User: How does a small helical protein grip a surface where greasy side chains lie among hydroxyls, amides and charges? The target is exo-alpha-sialidase from Acidithiobacillus marinus, and the binder has three helices.

Target: MARGSSFRDITQVVSLNGYTTKSSNAPFLVGNHLVSFKYSFNQNTGQQLDSIGTLNVKTLKFTKINTKPLGIYGSVISNVSGAGKHFVVSGSIDNKKMNPVDIIVDNDRAKLVKAIVPGVSIYFNGKLFLCRAGSEFSSSHKLYISNNGITWRSVK

Starting binder: GPSEAIIKYLKSQFENAVKILKQLIEKIKKKDGDKDEKDVKKKRLLLRYEAFKNVLKALEKLGALDEEKLKKFEEIKDEIRKLEEN

Predicted structure:
Amino acid sequence: MARGSSFRDITQVVSLNGYTTKSSNAPFLVGNHLVSFKYSFNQNTGQQLDSIGTLNVKTLKFTKINTKPLGIYGSVISNVSGAGKHFVVSGSIDNKKMNPVDIIVDNDRAKLVKAIVPGVSIYFNGKLFLCRAGSEFSSSHKLYISNNGITWRSVK
Amino acid sequence: GPSEAIIKYLKSQFENAVKILKQLIEKIKKKDGDKDEKDVKKKRLLLRYEAFKNVLKALEKLGALDEEKLKKFEEIKDEIRKLEEN
């Protein structure tokens, strides 16, 4: 029986920390880390994103990143990009308005940023954050780059 | 390489994503509701499709992407393309 690599072991670690393994907000695999999301429910505002969890799939070490103070409600997560302790969670908030946002995670601390670039995903290539405006189905594919995920510059 | 448990988990997530995406596509096709409601559903569809692509990429990276899953992915992509053309 292989420790730390069985489906039961991974599910058990995620479950014990209150993270869901179901739904469209299912975890993203970023390098050696499984990035997952924990929600609570408020009848007036809907689902709140309480924390982002990272599970190192080789060591089974689990880290919780508190996002409750950021006031993130009605989120839909589209992408997680980055490496190690520096990554960006892309998506939207407000189920009715679908306002684009990014959550910048740096050394286990999270910051909510309004998405300045109208794209559905942000990628980190090891050095820069990159965003393509729109979707693969739109006629425009303008590219944006950023050193920090907050301030953006058009590439064309 | 990567553990069998991670691959099994990602395969389960792939199937769940296919189900969710097909349900959302059908809701958009029903043409009930106003234009703003349809626009919100389309935005949600595109975000969930991006997440679906990441599951596919993860399976590919782990050597666990097969022809059946690629076919299901391409079918959903084509359905979304048709919706965006309208």

Reply: It must cover the greasy patches without leaving buried polar groups unpaired. All structures and binding outcomes here come from computation, not laboratory measurement.

User: The first mutant is Q13->H + D36->E. Binder Q13 hydrogen-bonds to the backbone of target T21, and D36 has no steady contact. Does predicted binding drop?

Reply: No, it climbs, making this mutant the incumbent, the best design so far. H13 rests against target T21, A26 and P27, while E36 stays free. Ring packing may outweigh the lost hydrogen bond, though neither change is tested alone.

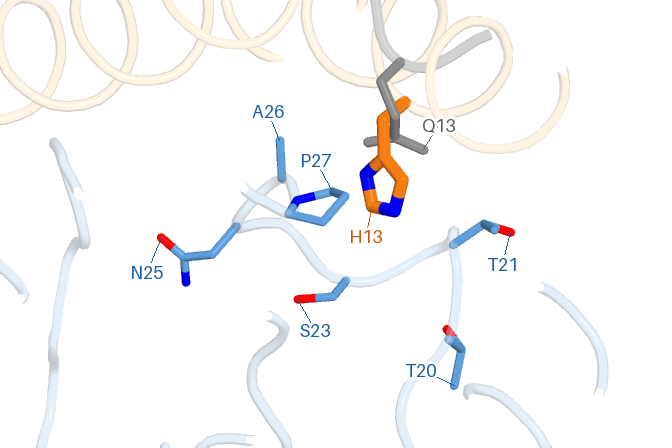
Q13->H near target T21, A26 and P27, with the old side chain gray, the new one orange and target residues blue. The close-ups each come from a single predicted structure, whose polar contacts are dashed; the discussion ignores those that don't recur across predictions.

User: Explain what L46->I + R48->K + E50->Q + E84->A does. Binder L46 and E84 touch target F137, R48 bonds to the backbone of target S24, and E50 to target S121.

Reply: It leaves predicted binding about unchanged, so the incumbent stays. I46 keeps target F137, A84 only grazes it, and K48 and Q50 lose their hydrogen bonds. Removing a negative charge near target E136 may offset those losses.

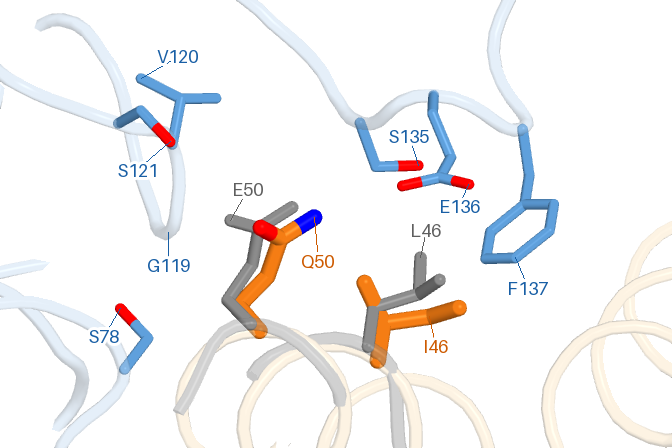
E50->Q and L46->I near target S78, S121, E136 and F137.

User: What consequence does R48->W + V55->P have? Binder R48 bonds to target S24, and V55 skims target A26 and P27.

Reply: Predicted binding becomes much weaker. W48 lies against target S24 and V76 without the hydrogen bond. Lysine lost that bond harmlessly, so likelier causes are tryptophan's bulk or proline distorting helix 2.

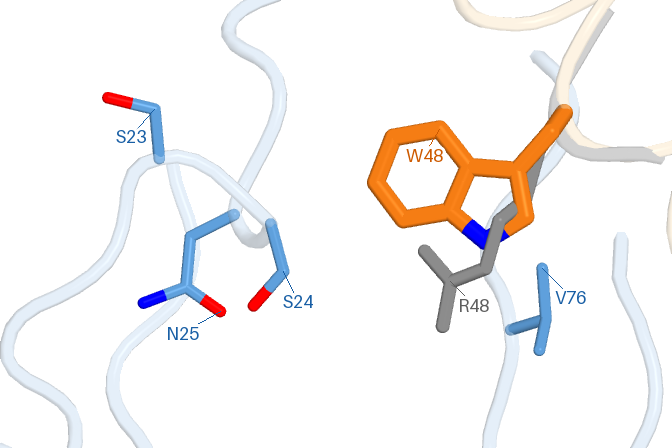
R48->W near target S24 and V76.

User: Is R44->F + L47->S + A51->Q + A58->K a downgrade? In order, these helix 2 residues touch target N95 and M98; V76, S78 and V120; F28 and S78; and L29.

Reply: Yes, a large predicted downgrade, with no reliable placement on the target. Serine may leave a greasy patch uncovered and glutamine may crowd a tight spot, but the causes cannot be separated.

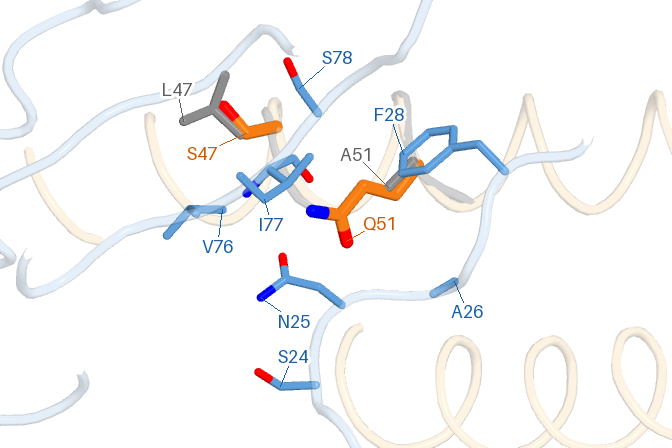
A51->Q and L47->S overlaid on the earlier pose, near target F28, V76 and S78.

User: Does L47->A + Y49->G bind more tightly? Binder L47 covers target V76, S78 and V120, while Y49 bonds to target E136 and leans on F137.

Reply: No, predicted binding is far weaker, and the docking is again uncertain. Both changes remove packing surface, and glycine probably loosens the helix too.

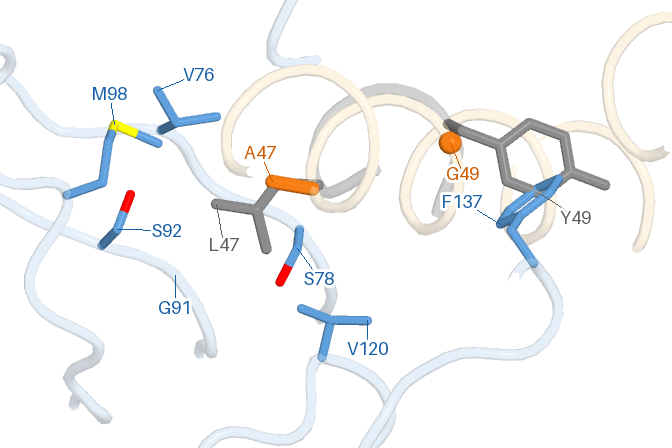
L47->A and Y49->G with target V76, V120 and F137.

User: Summarise the consequence of K43->R + N54->Y. Binder K43 touches target M98; N54 touches target F28 and hydrogen-bonds to N79.

Reply: Reduced binding is predicted. R43 gains hydrogen bonds to target S92 and the M98 backbone, while Y54 contacts target F28 and N79 without bonding. The ring may suit that partly polar spot poorly.

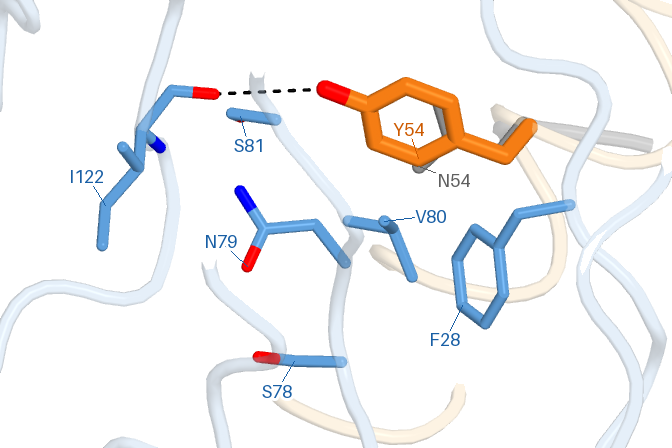
N54->Y near target F28 and N79.

User: Judge H13->L + L46->H. Binder H13 sits on target T21, A26 and P27, and L46 on target S135 and F137. Does binding drop?

Reply: Yes, the prediction drops sharply and gives no dependable pose. Isoleucine was tolerated at 46, so target F137 may prefer an aliphatic neighbour there, but losing the ring at 13 could matter as much.

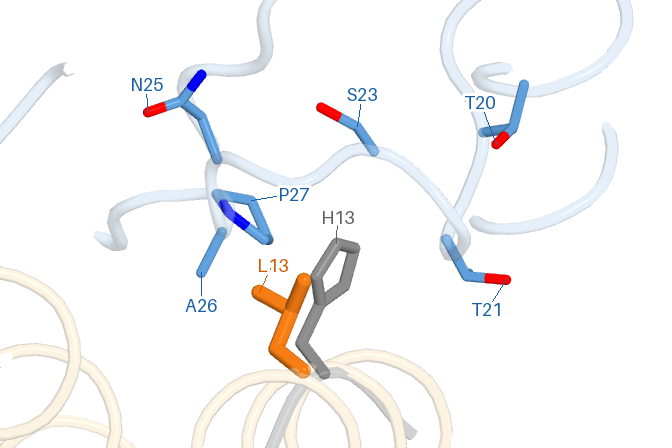
H13->L overlaid on the earlier pose, near target T21, A26 and P27.

User: What does I6->V + Y49->H do? Binder I6 touches target I10 and V57, and Y49 engages target E136 and F137.

Reply: Predicted binding stays about level, and the incumbent remains. V6 keeps the same partners, and H49 still bonds to target E136 and touches F137. A ring with a hydrogen-bond donor seems sufficient at 49.

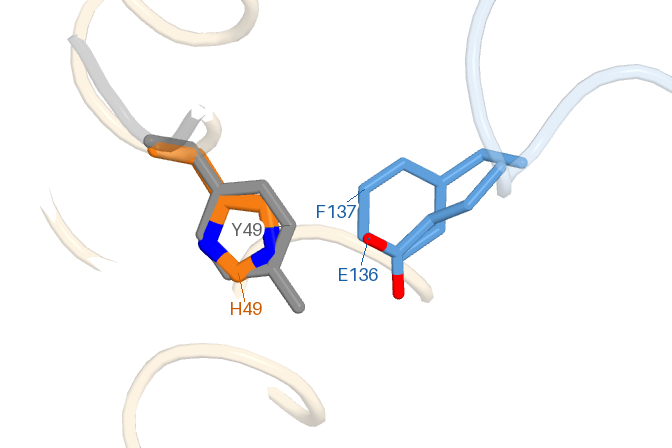
Y49->H beside target E136 and F137.

User: What follows from L47->F + E50->D? Binder L47 covers target V76, S78 and V120, and E50 bonds to target S121.

Reply: Binding is predicted to weaken greatly. F47 spreads to target G91, S92, M98 and P100, while D50 loses its bond yet remains near the like-charged target E136. Extra contacts may signal crowding rather than fit.

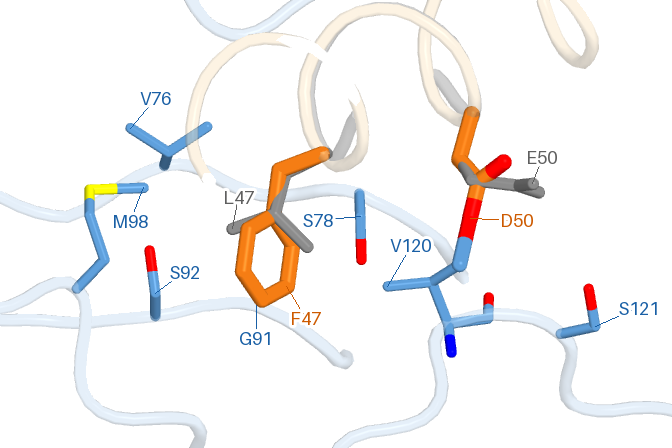
L47->F and E50->D near target V76, M98, V120 and S121.

User: Is L47->D + N54->F a downgrade? Binder L47 occupies the target's V76 and V120 patch, and N54 bonds to target N79.

Reply: Yes, a severe one in the prediction. The binder shifts, with D47 bonding to target N25, S121 and Y123, and F54 moving to target Y123 and F124. Burying a carboxylate on the original patch is probably too costly.

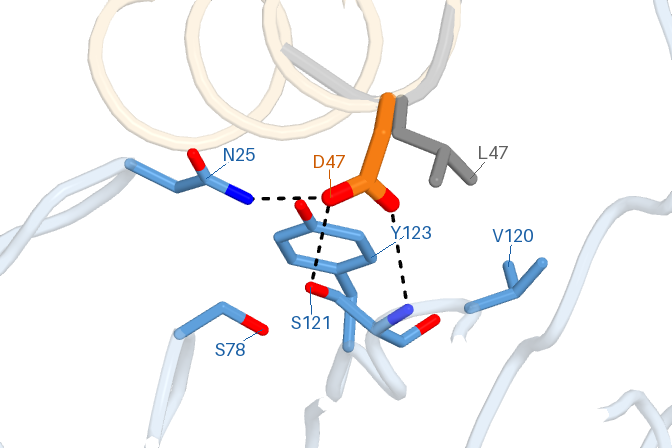
L47->D near target N25, S121 and Y123, with the old binder overlaid on the new pose.

User: Does N16->M + A51->D tighten binding? Binder N16 brushes target T21 and S23, while A51 nestles against target F28 and S78, bonding backbone to backbone with S78.

Reply: No, expected binding is much weaker. M16 reaches target S23, but D51 loses both F28 and the backbone bond. So close an approach probably leaves little room for a larger, charged group.

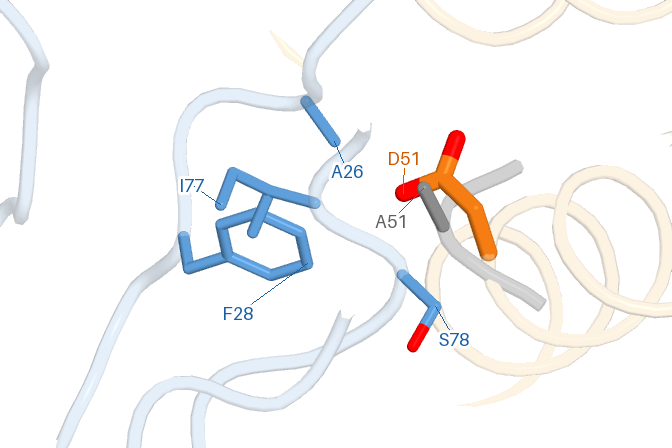
A51->D near target A26, F28 and S78.

User: Summarise Y9->S + L47->H. Binder Y9 spans target V14, T21, P27 and L34; L47 covers target V76, S78 and V120.

Reply: Greatly reduced binding is predicted. S9 retains only a faint touch on target P27, and H47 leaves target V120 for G91, S92 and M98. Both helices appear to give up hydrophobic packing.

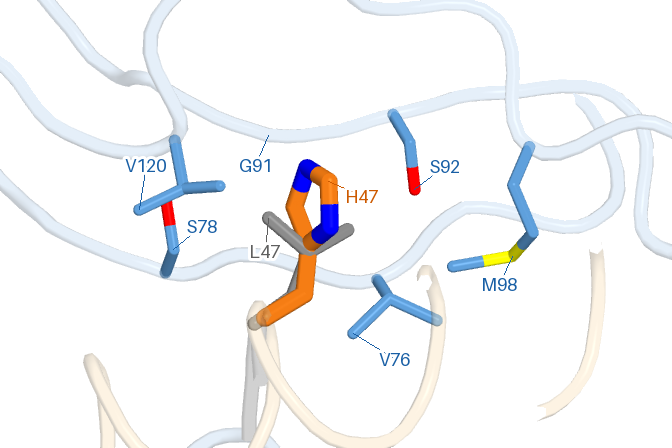
L47->H near target V76, S92, M98 and V120.

User: Judge A5->E + V55->L. Binder A5 grazes target I10 and T11, and V55 grazes target A26 and P27. Does binding drop?

Reply: No, it climbs in the prediction, and this mutant becomes the incumbent. E5 has no steady partner and L55 hardly meets target A26, so their contacts don't explain the gain. Leucine's greater helix preference might contribute.

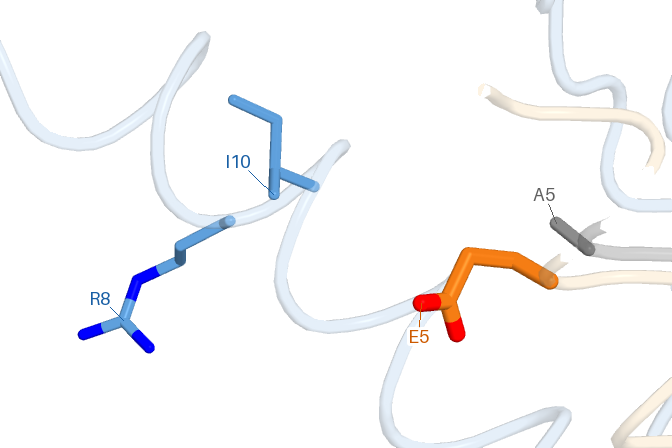
A5->E near target R8 and I10.

User: Explain S12->Y + V40->Y + N54->Q + A58->V. Binder S12 skims target T21, V40 touches target K96 and M98, N54 bonds to target S78 and N79, and A58 touches target L29.

Reply: It enhances predicted binding, and all four changes pass into the new incumbent. Y40 lies along the target's D94 to M98 loop and bonds to D94, while V58 covers target F28 and L29. Q54 keeps F28 and N79 contact without hydrogen bonds, and Y12 has no steady partner. Better coverage at 40 and 58 is a plausible but unisolated cause.

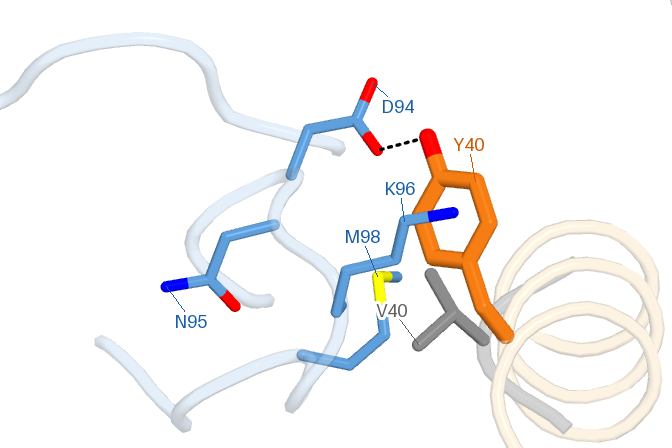
V40->Y beside target D94, N95, K96 and M98.

User: What consequence does L47->M + K53->N have? Binder L47 now touches target V76, S78, M98 and V120, and K53 forms a salt bridge with target E136.

Reply: Predicted binding becomes far weaker. M47 loses target V120, and N53 scarcely reaches E136. Leucine's branched shape may matter beyond its greasiness, although the broken salt bridge could also be responsible.

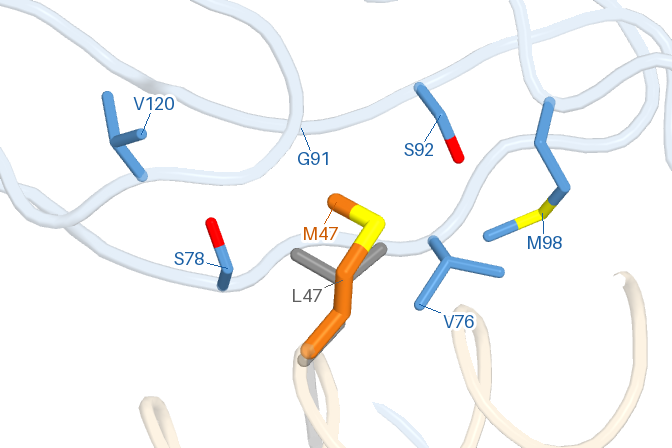
L47->M near target V76, M98 and V120.

User: Is L62->F + I80->M a downgrade? Binder L62 touches target L29 and V57, and I80 touches target F137.

Reply: Yes, a predicted downgrade. F62 keeps target V57 but loses L29. M80 still meets target F137, while binder L46 loses it. The substitutes remain hydrophobic, so shape is the likely problem.

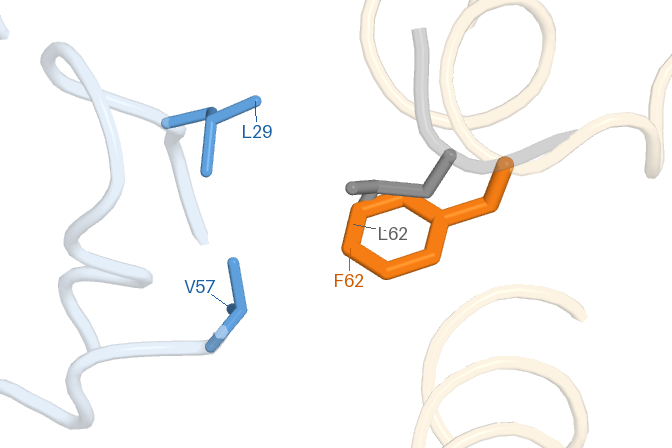
L62->F near target L29 and V57.

User: Which design is best overall, and what does this target want?

Reply: The best carries A5->E + S12->Y + Q13->H + D36->E + V40->Y + N54->Q + V55->L + A58->V. It is predicted to bind far better than the start, with a confidently modelled interface.

Final binder: GPSEEIIKYLKYHFENAVKILKQLIEKIKKKDGDKEEKDYKKKRLLLRYEAFKQLLKVLEKLGALDEEKLKKFEEIKDEIRKLEEN

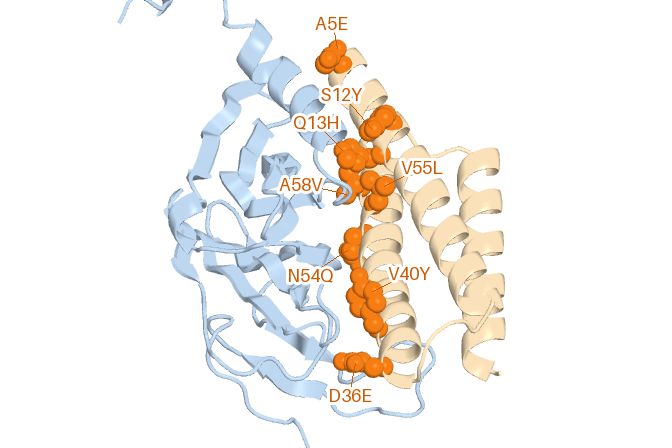
The final complex, with the target pale blue, the binder pale orange and changed side chains as orange spheres.

The predictions favor an interface centred on binder helix 2, with leucine at 47 over target V76 and V120 and a small alanine at 51 against target F28 and S78. Every mutant replacing either fares far worse, though always alongside other changes.

Around that centre, they favor aliphatic binder residues at 58 and 62 for target L29, and at 46 and 80 for target F137. Rings suit binder 9 and 13 near target P27. Hydrogen-bonding rings suit binder 40 and 49, reaching target D94 and E136, with lysine at 53 also pairing with E136.

They disfavor acids at binder 47 or 51, aromatics at 54, proline or glycine within helix 2, and bulk that adds contacts without matching the surface.